Scientist: The target is a nucleotidyltransferase domain-containing protein from Clostridia, possibly just one domain of it.

Target sequence: MAVTSLQEIRKTINSICQDDRINRIVLFGSYARGSEDDHSDIDLFIDSDRQITGFDYFELKACFEDALGCEIDLVSDVDLIPYSRIENEIRTTGVTVYER

Starting binder: PLSEAEVRRIERRKVRKLRRTYDKRMARYLAKMATSSPEEIEALRAEGDRLFREVVARQHALIRATARQ

The two are predicted to dock like this:
């Protein structure tokens, strides 16, 4: 069962995020637009100055999935293509849910 | 020609499908690491790094292909 609100997502992410390499996490997609349903994935973008790769990325994704209780779509600054549709969506609709 | 919204939905669907395939492979490596020696864990981590680079490259190729639609 997916977490149902932006406020719950923000609270959960802030309670579990302990990796000093993470600069900020941005919620985008249906949850940021307020158009989510029970089957929507939670879309998150991570800005880590390209430091989180490989198994670190996968483990972080799993940690967020465990805490949120659903599958997420985690986009990393390592795999984001400049000027892509996904980048534009993050920039225009994204809501910062964690920042250090 | 497809609308921007339709292209976006297609791109997102293809990227998610690709990533789910690689997530399954990553999960198998992690499970194997739980019963592996330190030497075997090091080899599995190197394989995971290669797999991550592969999925990024394939994701980029996929996005380029859908941008031409």
């Amino acid at each position: 069962m997916a977490v149902t609100s932006l406020q719950e997502i923000r609270k959960t992410i802030n309670s579990i995020c302990q990796d000093d390499r993470i600069n900020r996490i941005v919620l985008f997609g249906s949850y940021a637009r307020g158009s989510e349903d029970d089957h929507s994935d939670i879309d998150l973008f991570i800005d880590s100055d390209r430091q989180i790769t490989g198994f670190d990325y996968f483990e972080l994704k799993a940690c967020f999935e465990d805490a949120l209780g659903c599958e997420i779509d985690l986009v990393s600054d390592v795999d984001l293509i400049p000027y892509s549709r996904i980048e534009n969506e993050i920039r225009t609709t994204g809501v910062t849910v964690y920042e250090r | 020609p497809l609308s921007e919204a339709e292209v976006r939905r297609i791109e997102r669907r293809k990227v998610r499908k690709l990533r789910r395939t690689y997530d399954k492979r990553m999960a198998r490596y992690l499970a194997k690491m739980a019963t592996s020696s330190p030497e075997e864990i090091e080899a599995l981590r190197a394989e995971g790094d290669r797999l991550f680079r592969e999925v990024v490259a394939r994701q980029h190729a996929l996005i380029r292909a859908t941008a031409r639609q």

Colleague: None of these binders has been made or tested, and all structures and binding effects are predictions.

Scientist: The first trial is Leu30 to Val, in the binder's first helix. The leucine rests against the target's Phe55 and Phe58. What happens?

Colleague: The edit is predicted to be tolerated, with no real gain, so the starting design remains the current lead. Valine reaches both rings too, which suggests that a smaller hydrophobic residue can do the same job.

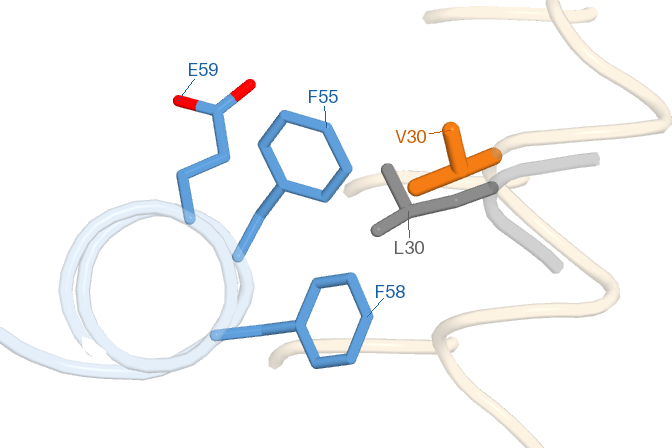
Leu30 to Val beside target Phe55, Phe58 and Glu59, with the old side chain gray, the new one orange and target residues blue. Here and below, any dashes link polar atoms that lie close in one sampled model; some don't hold up in repeat predictions, and the text doesn't count them.

Scientist: Next come Asp23 to Tyr, Gln59 to Asn and His60 to Val. Asp23 touches target Phe58 and forms a salt bridge with Lys61. In the second helix, Gln59 and His60 hydrogen bond to the backbone of target Asp79, and His60 also meets Ile81.

Colleague: Predicted affinity is about the same, and the edits are dropped. Tyr23 lies against target Phe58 and Lys61 and hydrogen bonds to the Leu74 backbone. Asn59 bonds to Asp79, while Val60 keeps only the Ile81 contact. The new interactions may simply offset the lost ones.

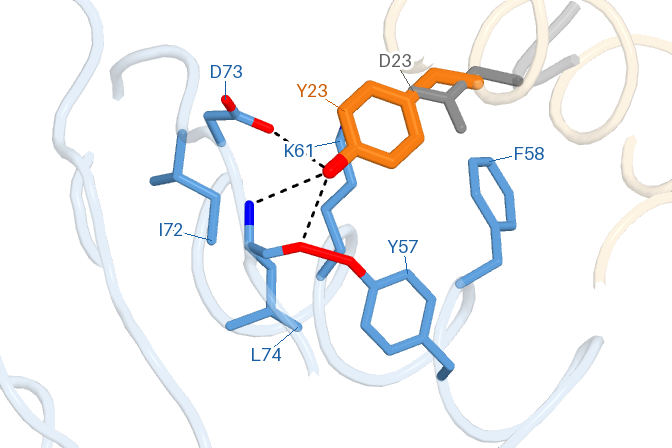
Asp23 to Tyr, with target Tyr57, Phe58, Lys61 and Leu74 among the residues shown.

Scientist: What about Met26 to Glu? This first-helix methionine sits against target Phe55 and Phe58.

Colleague: That is a large predicted loss, and the binder can no longer be placed reliably. Pressing a carboxylate against aromatic rings probably costs it water without supplying a charged partner. Methionine stays.

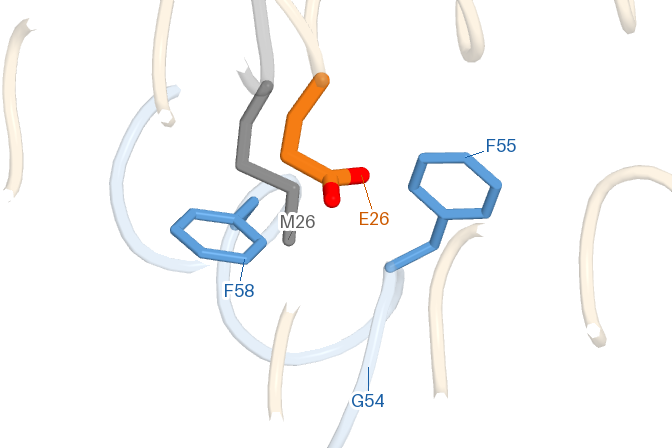
Met26 to Glu near target Gly54, Phe55 and Phe58.

Scientist: Now Glu4 to Leu, Arg8 to Ser and Phe52 to Asp. Glu4 pairs with target Arg85, and Arg8 only grazes Arg85 and Glu89. Phe52, in the second helix, covers target Thr53, Gly54, Tyr57 and Val78.

Colleague: The combination is expected to hurt and is set aside, with the binding position left uncertain. Putting a charge in place of that well-surrounded ring is a plausible cause, but this trial cannot separate the edits.

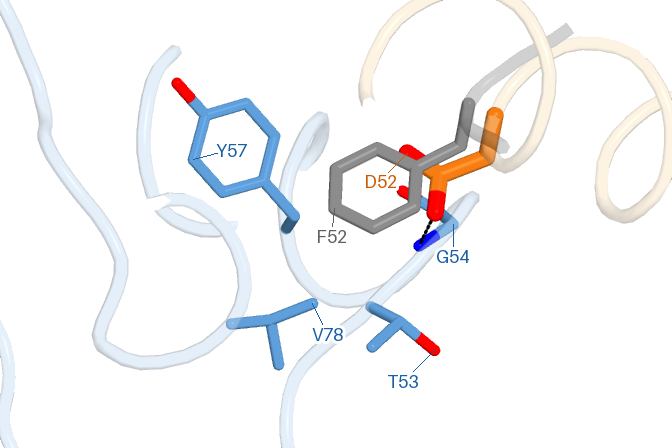
Phe52 to Asp amid target Thr53, Gly54, Tyr57 and Val78.

Scientist: And Glu4 to Pro, Arg12 to Phe and Arg19 to His, all in the first helix? Glu4 has its Arg85 pairing. Arg12 bridges to target Asp43, Asp73 and Glu89 and touches Ile86. Arg19 pairs with target Asp79 and hydrogen bonds to Tyr57.

Colleague: This variant is predicted to bind far worse, with no dependable docking, so the current lead stands. Losing arginines that face such an acidic surface is likely costly, though proline might also disturb the start of the helix.

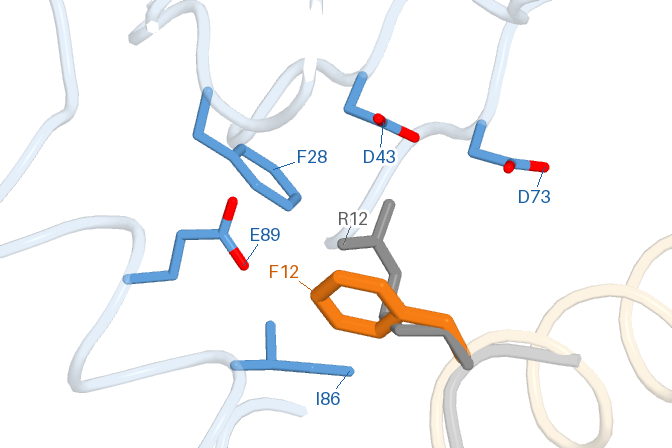
Arg12 to Phe near target Phe28, Asp43, Asp73, Ile86 and Glu89.

Scientist: The next trial combines Val7 to Leu, Lys24 to Arg and Gln59 to Val. Val7 leans on target Arg85, Lys24 has no lasting target contact, and Gln59 bonds to the Asp79 backbone.

Colleague: Together they are expected to help, and all three go into the current lead. Leu7 still meets Arg85, while Arg24 and Val59 make no consistent contact. Elsewhere, binder Arg12 reaches target Phe28, Arg19 pairs with Asp73, and Phe52 meets Phe58, which Asp23 leaves. The binder may be seated a little better, but no single edit can take the credit.

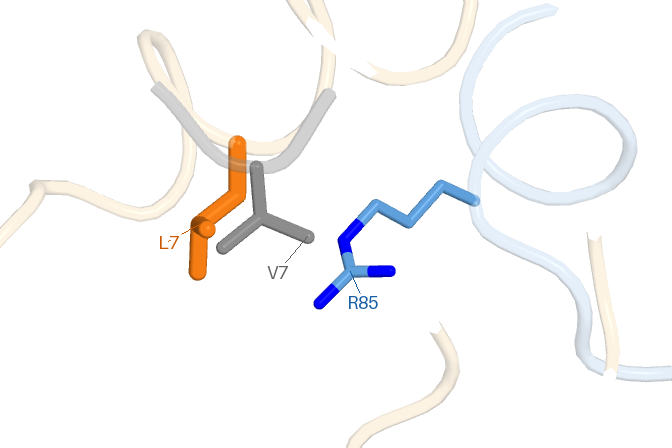
Val7 to Leu next to target Arg85.

Scientist: Then His60 to Gln alone. The histidine touches Asp79 and Ile81 in a target loop and bonds to the Asp79 backbone.

Colleague: Predicted affinity is higher, and Gln60 joins the current lead. It touches the same residues, without the hydrogen bond in this model, and binder Arg64 now reaches Ile81. A flexible side chain may fit the loop more easily, although the contacts don't fully explain the gain.

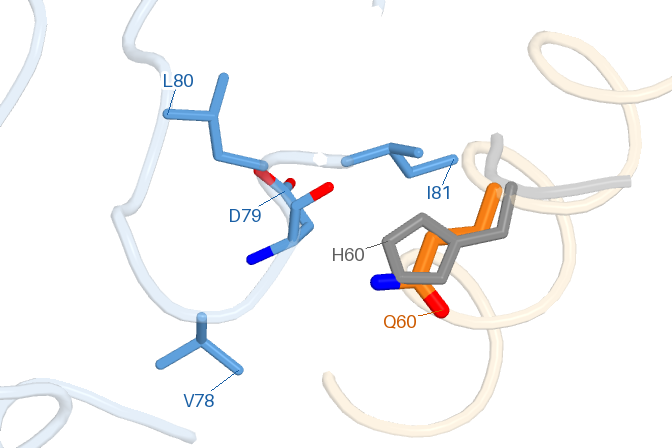
His60 to Gln beside target Val78, Asp79, Leu80 and Ile81.

Scientist: How about Thr66 to Ser, near the end of the second helix? Its backbone hydrogen bonds to target Arg85.

Colleague: That is predicted to be neutral, so threonine stays. Serine keeps the backbone bond and adds a side-chain bond to Arg85. An exposed hydrogen bond competes with water, which may be why it adds so little.

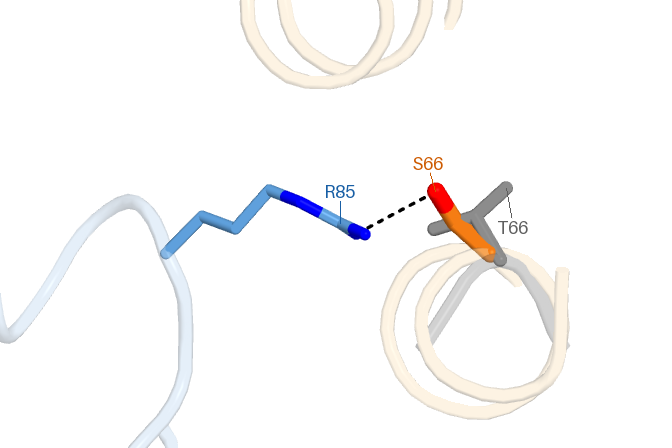
Thr66 to Ser next to target Arg85.

Scientist: And Tyr22 to Ala? This first-helix tyrosine has no persistent contact with the target here.

Colleague: Predicted binding hardly changes, and the current lead keeps tyrosine. Alanine makes no lasting contact either, so the ring seems dispensable in this design.

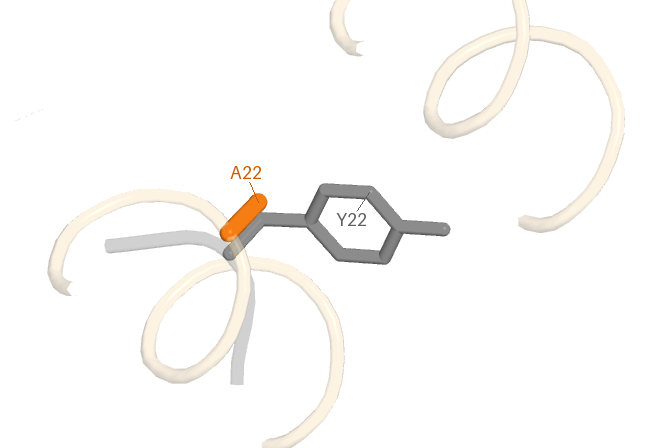
Tyr22 to Ala, with no target residue close enough to be drawn.

Scientist: Next is Leu30 to Phe. In the current lead, the leucine touches target Phe55 and Glu59.

Colleague: It brings a large predicted gain and is carried forward. Phe30 keeps those contacts and also reaches Phe58, while binder Arg16 loses a salt bridge to target Asp73. Valine touched both target rings earlier without benefit, so contact alone seems insufficient. A broad aromatic face probably covers this helical patch more fully.

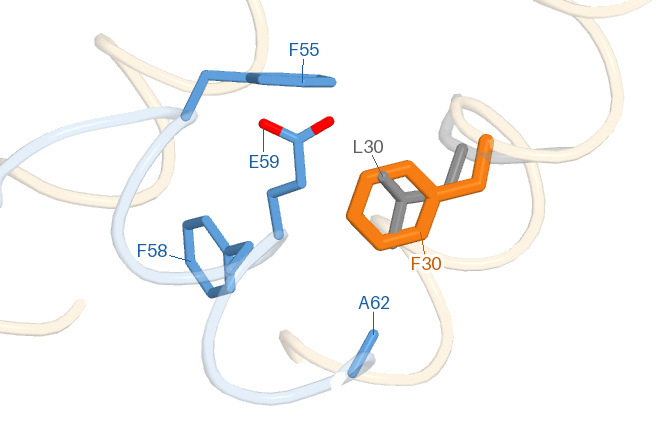
Leu30 to Phe against target Phe55, Phe58, Glu59 and Ala62.

Scientist: What does Arg19 to Ala do? The arginine now forms salt bridges with target Asp73, on a strand, and Asp79, in a loop.

Colleague: It is predicted to be severely damaging, leaving no trustworthy placement, and is discarded. Alanine has neither the reach nor the charge to link those aspartates. As a lone edit, it points to Arg19 as an anchor.

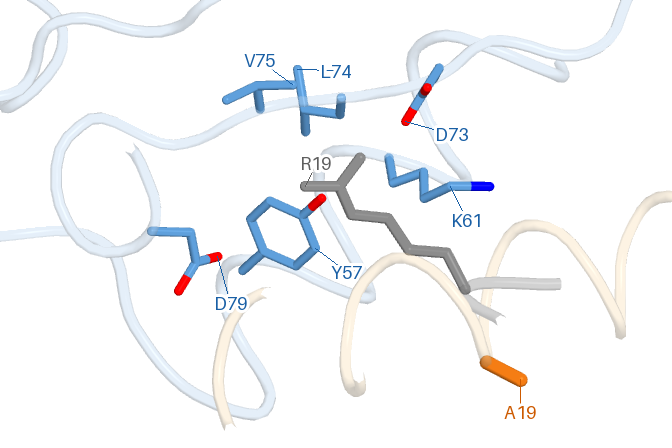
Arg19 to Ala near target Tyr57, Lys61, Asp73 and Asp79.

Scientist: Now Arg16 to Tyr, Phe30 to Trp and Val55 to Met. Arg16 lies against target Asp41 and Asp73, pairing with Asp41. Phe30 covers Phe55, Phe58 and Glu59, and the binder's Val55, in the second helix, just brushes Phe58.

Colleague: Predicted affinity is lower, so none is kept. Tyr16 stays against both aspartates and hydrogen bonds to target Glu71, but cannot form a salt bridge. Trp30 trades Glu59 for Ala62, and Met55 meets target Tyr57 and Phe58. Meanwhile binder Arg20 loses Asp41, and Leu51 loses Phe58. Lost charge pairing or crowding could be responsible.

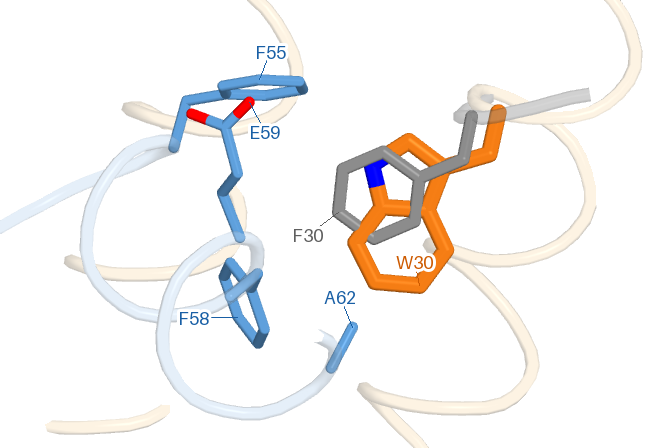
Phe30 to Trp beside target Phe55, Phe58, Glu59 and Ala62.

Scientist: What about Leu51 to Phe? That second-helix leucine nestles against target Phe58.

Colleague: The variant is predicted to bind much worse, and leucine stays. Phe51 finds no stable target contact. Binder Arg16 shifts from Asp41 toward Asp73, and Gln60 loses a bond to the Asp79 backbone that it makes in the current lead. Perhaps the rigid ring cannot fit where leucine does and unsettles the wider interface.

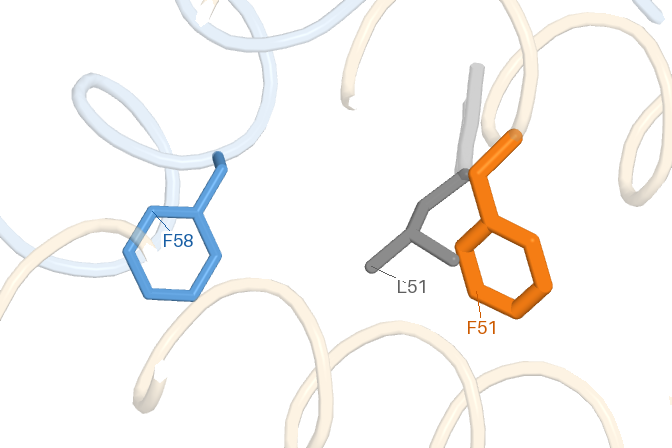
Leu51 to Phe near target Phe58.

Scientist: Then Arg45 to Phe, also in the second helix. The arginine lies along target Phe55 and pairs with Asp56.

Colleague: That is expected to hurt badly and is not adopted. The docking becomes uncertain, so new contacts can't be read. Arginine can offer both a surface for the ring and a charge for the aspartate, and phenylalanine presumably supplies only the first.

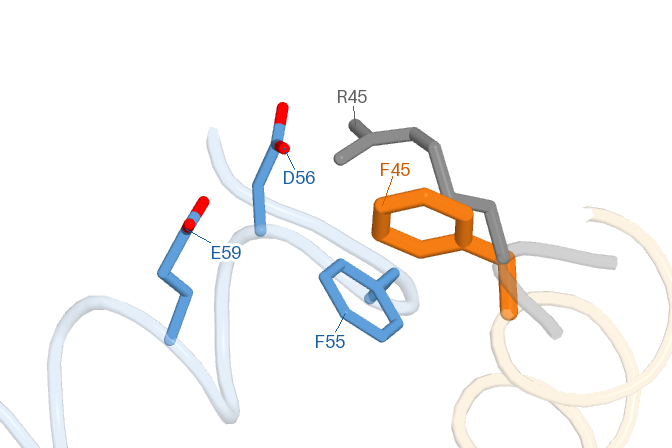
Arg45 to Phe, laid onto the earlier design's pose, with target Phe55, Asp56 and Glu59.

Scientist: And Met33 to Arg? This first-helix methionine touches target Phe55.

Colleague: The result is a predicted loss, so methionine remains. Arg33 keeps the Phe55 contact and gains a salt bridge to target Glu59, and binder Arg16 pairs with Asp73 again. The contacts don't explain the drop, though burying a charge beside the hydrophobic patch may cost more than it returns.

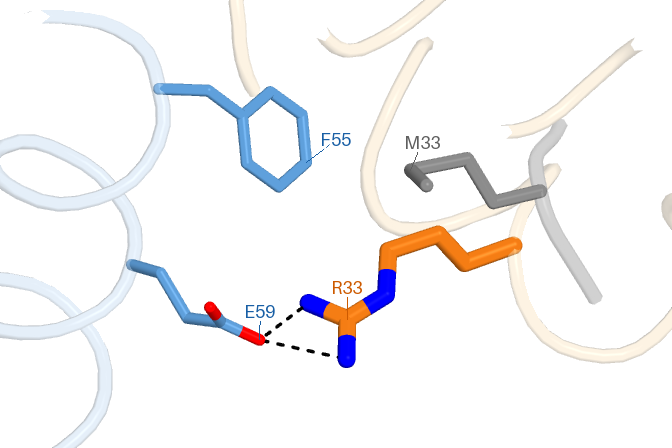
Met33 to Arg beside target Phe55 and Glu59.

Scientist: What about Glu4 to Leu by itself? The glutamate still pairs with target Arg85.

Colleague: It is predicted to be tolerated without improving on the current lead, which keeps glutamate. Leu4 makes no lasting contact, while binder Glu11 settles against Arg85 and Arg16 pairs with Asp73. Glu4's salt bridge looks optional, hinting that the earlier loss with this edit came from Arg8 to Ser or Phe52 to Asp.

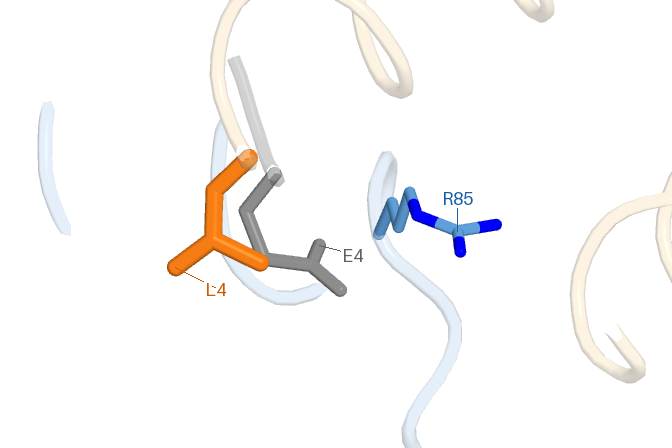
Glu4 to Leu near target Arg85.

Scientist: Now Phe30 to Gln, Asp49 to Asn and Thr66 to Arg. Phe30 covers target Phe55, Phe58 and Glu59. Asp49, in the second helix, touches Gly54 and bonds to the Phe55 backbone, and Thr66's backbone bonds to Arg85.

Colleague: Predicted affinity is far lower, and the set is dropped. Gln30 retains only Phe58, Asn49 only skims Gly54 and Phe55, and Arg66 keeps the backbone bond. Binder Leu51 and Phe52 also leave Phe58, although Tyr29 gains Phe55 and Val56 gains Val78. Weaker coverage of the aromatic patch is a likely cause, but the blame can't be divided.

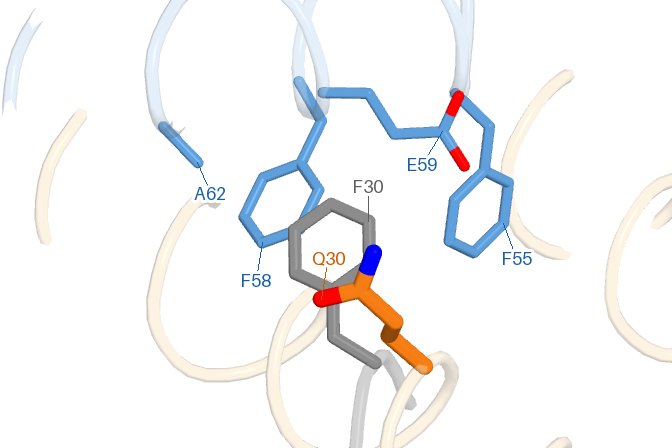
Phe30 to Gln beside target Phe55, Phe58, Glu59 and Ala62.

Scientist: Which design comes out best overall?

Colleague: The one carrying Val7 to Leu, Lys24 to Arg, Leu30 to Phe, Gln59 to Val and His60 to Gln. It is predicted to bind far better than the start, with a confidently modelled interface.

Final binder: PLSEAELRRIERRKVRKLRRTYDRRMARYFAKMATSSPEEIEALRAEGDRLFREVVARVQALIRATARQ

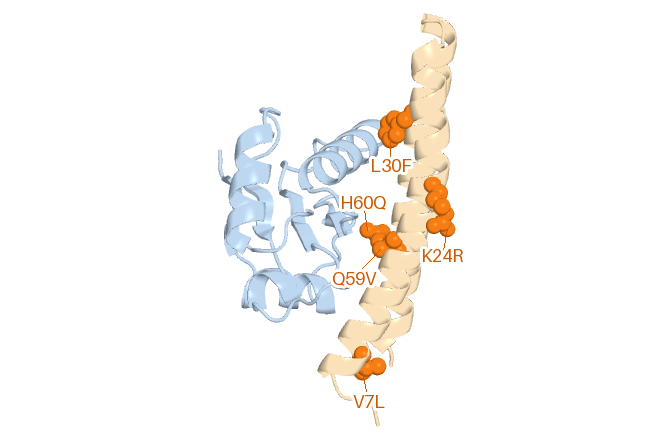
The whole final complex, with the target pale blue, the binder pale orange and side chains that differ from the start as orange spheres.

Scientist: So what does this target want from a binder?

Colleague: The predictions favor close hydrophobic coverage of target Phe55 and Phe58 by binder Met26, Phe30, Met33, Leu51 and Phe52. Phenylalanine does best among the residues tried at 30, whereas 51 prefers leucine to the ring.

They also favor arginines facing the target's acids. The evidence is clearest for binder Arg19 with Asp73 and Asp79, and Arg45 with Asp56. Arg12, Arg16 and Arg20 form salt bridges too, but were never changed alone. Glutamine at 60 suits the target's Asp79 and Ile81 loop, while binder positions 4, 22 and 66 tolerate the single edits tried.

The predictions argue against charge at 26 or 33, against removing the anchoring arginines, and against assuming that an extra hydrogen bond or salt bridge will help.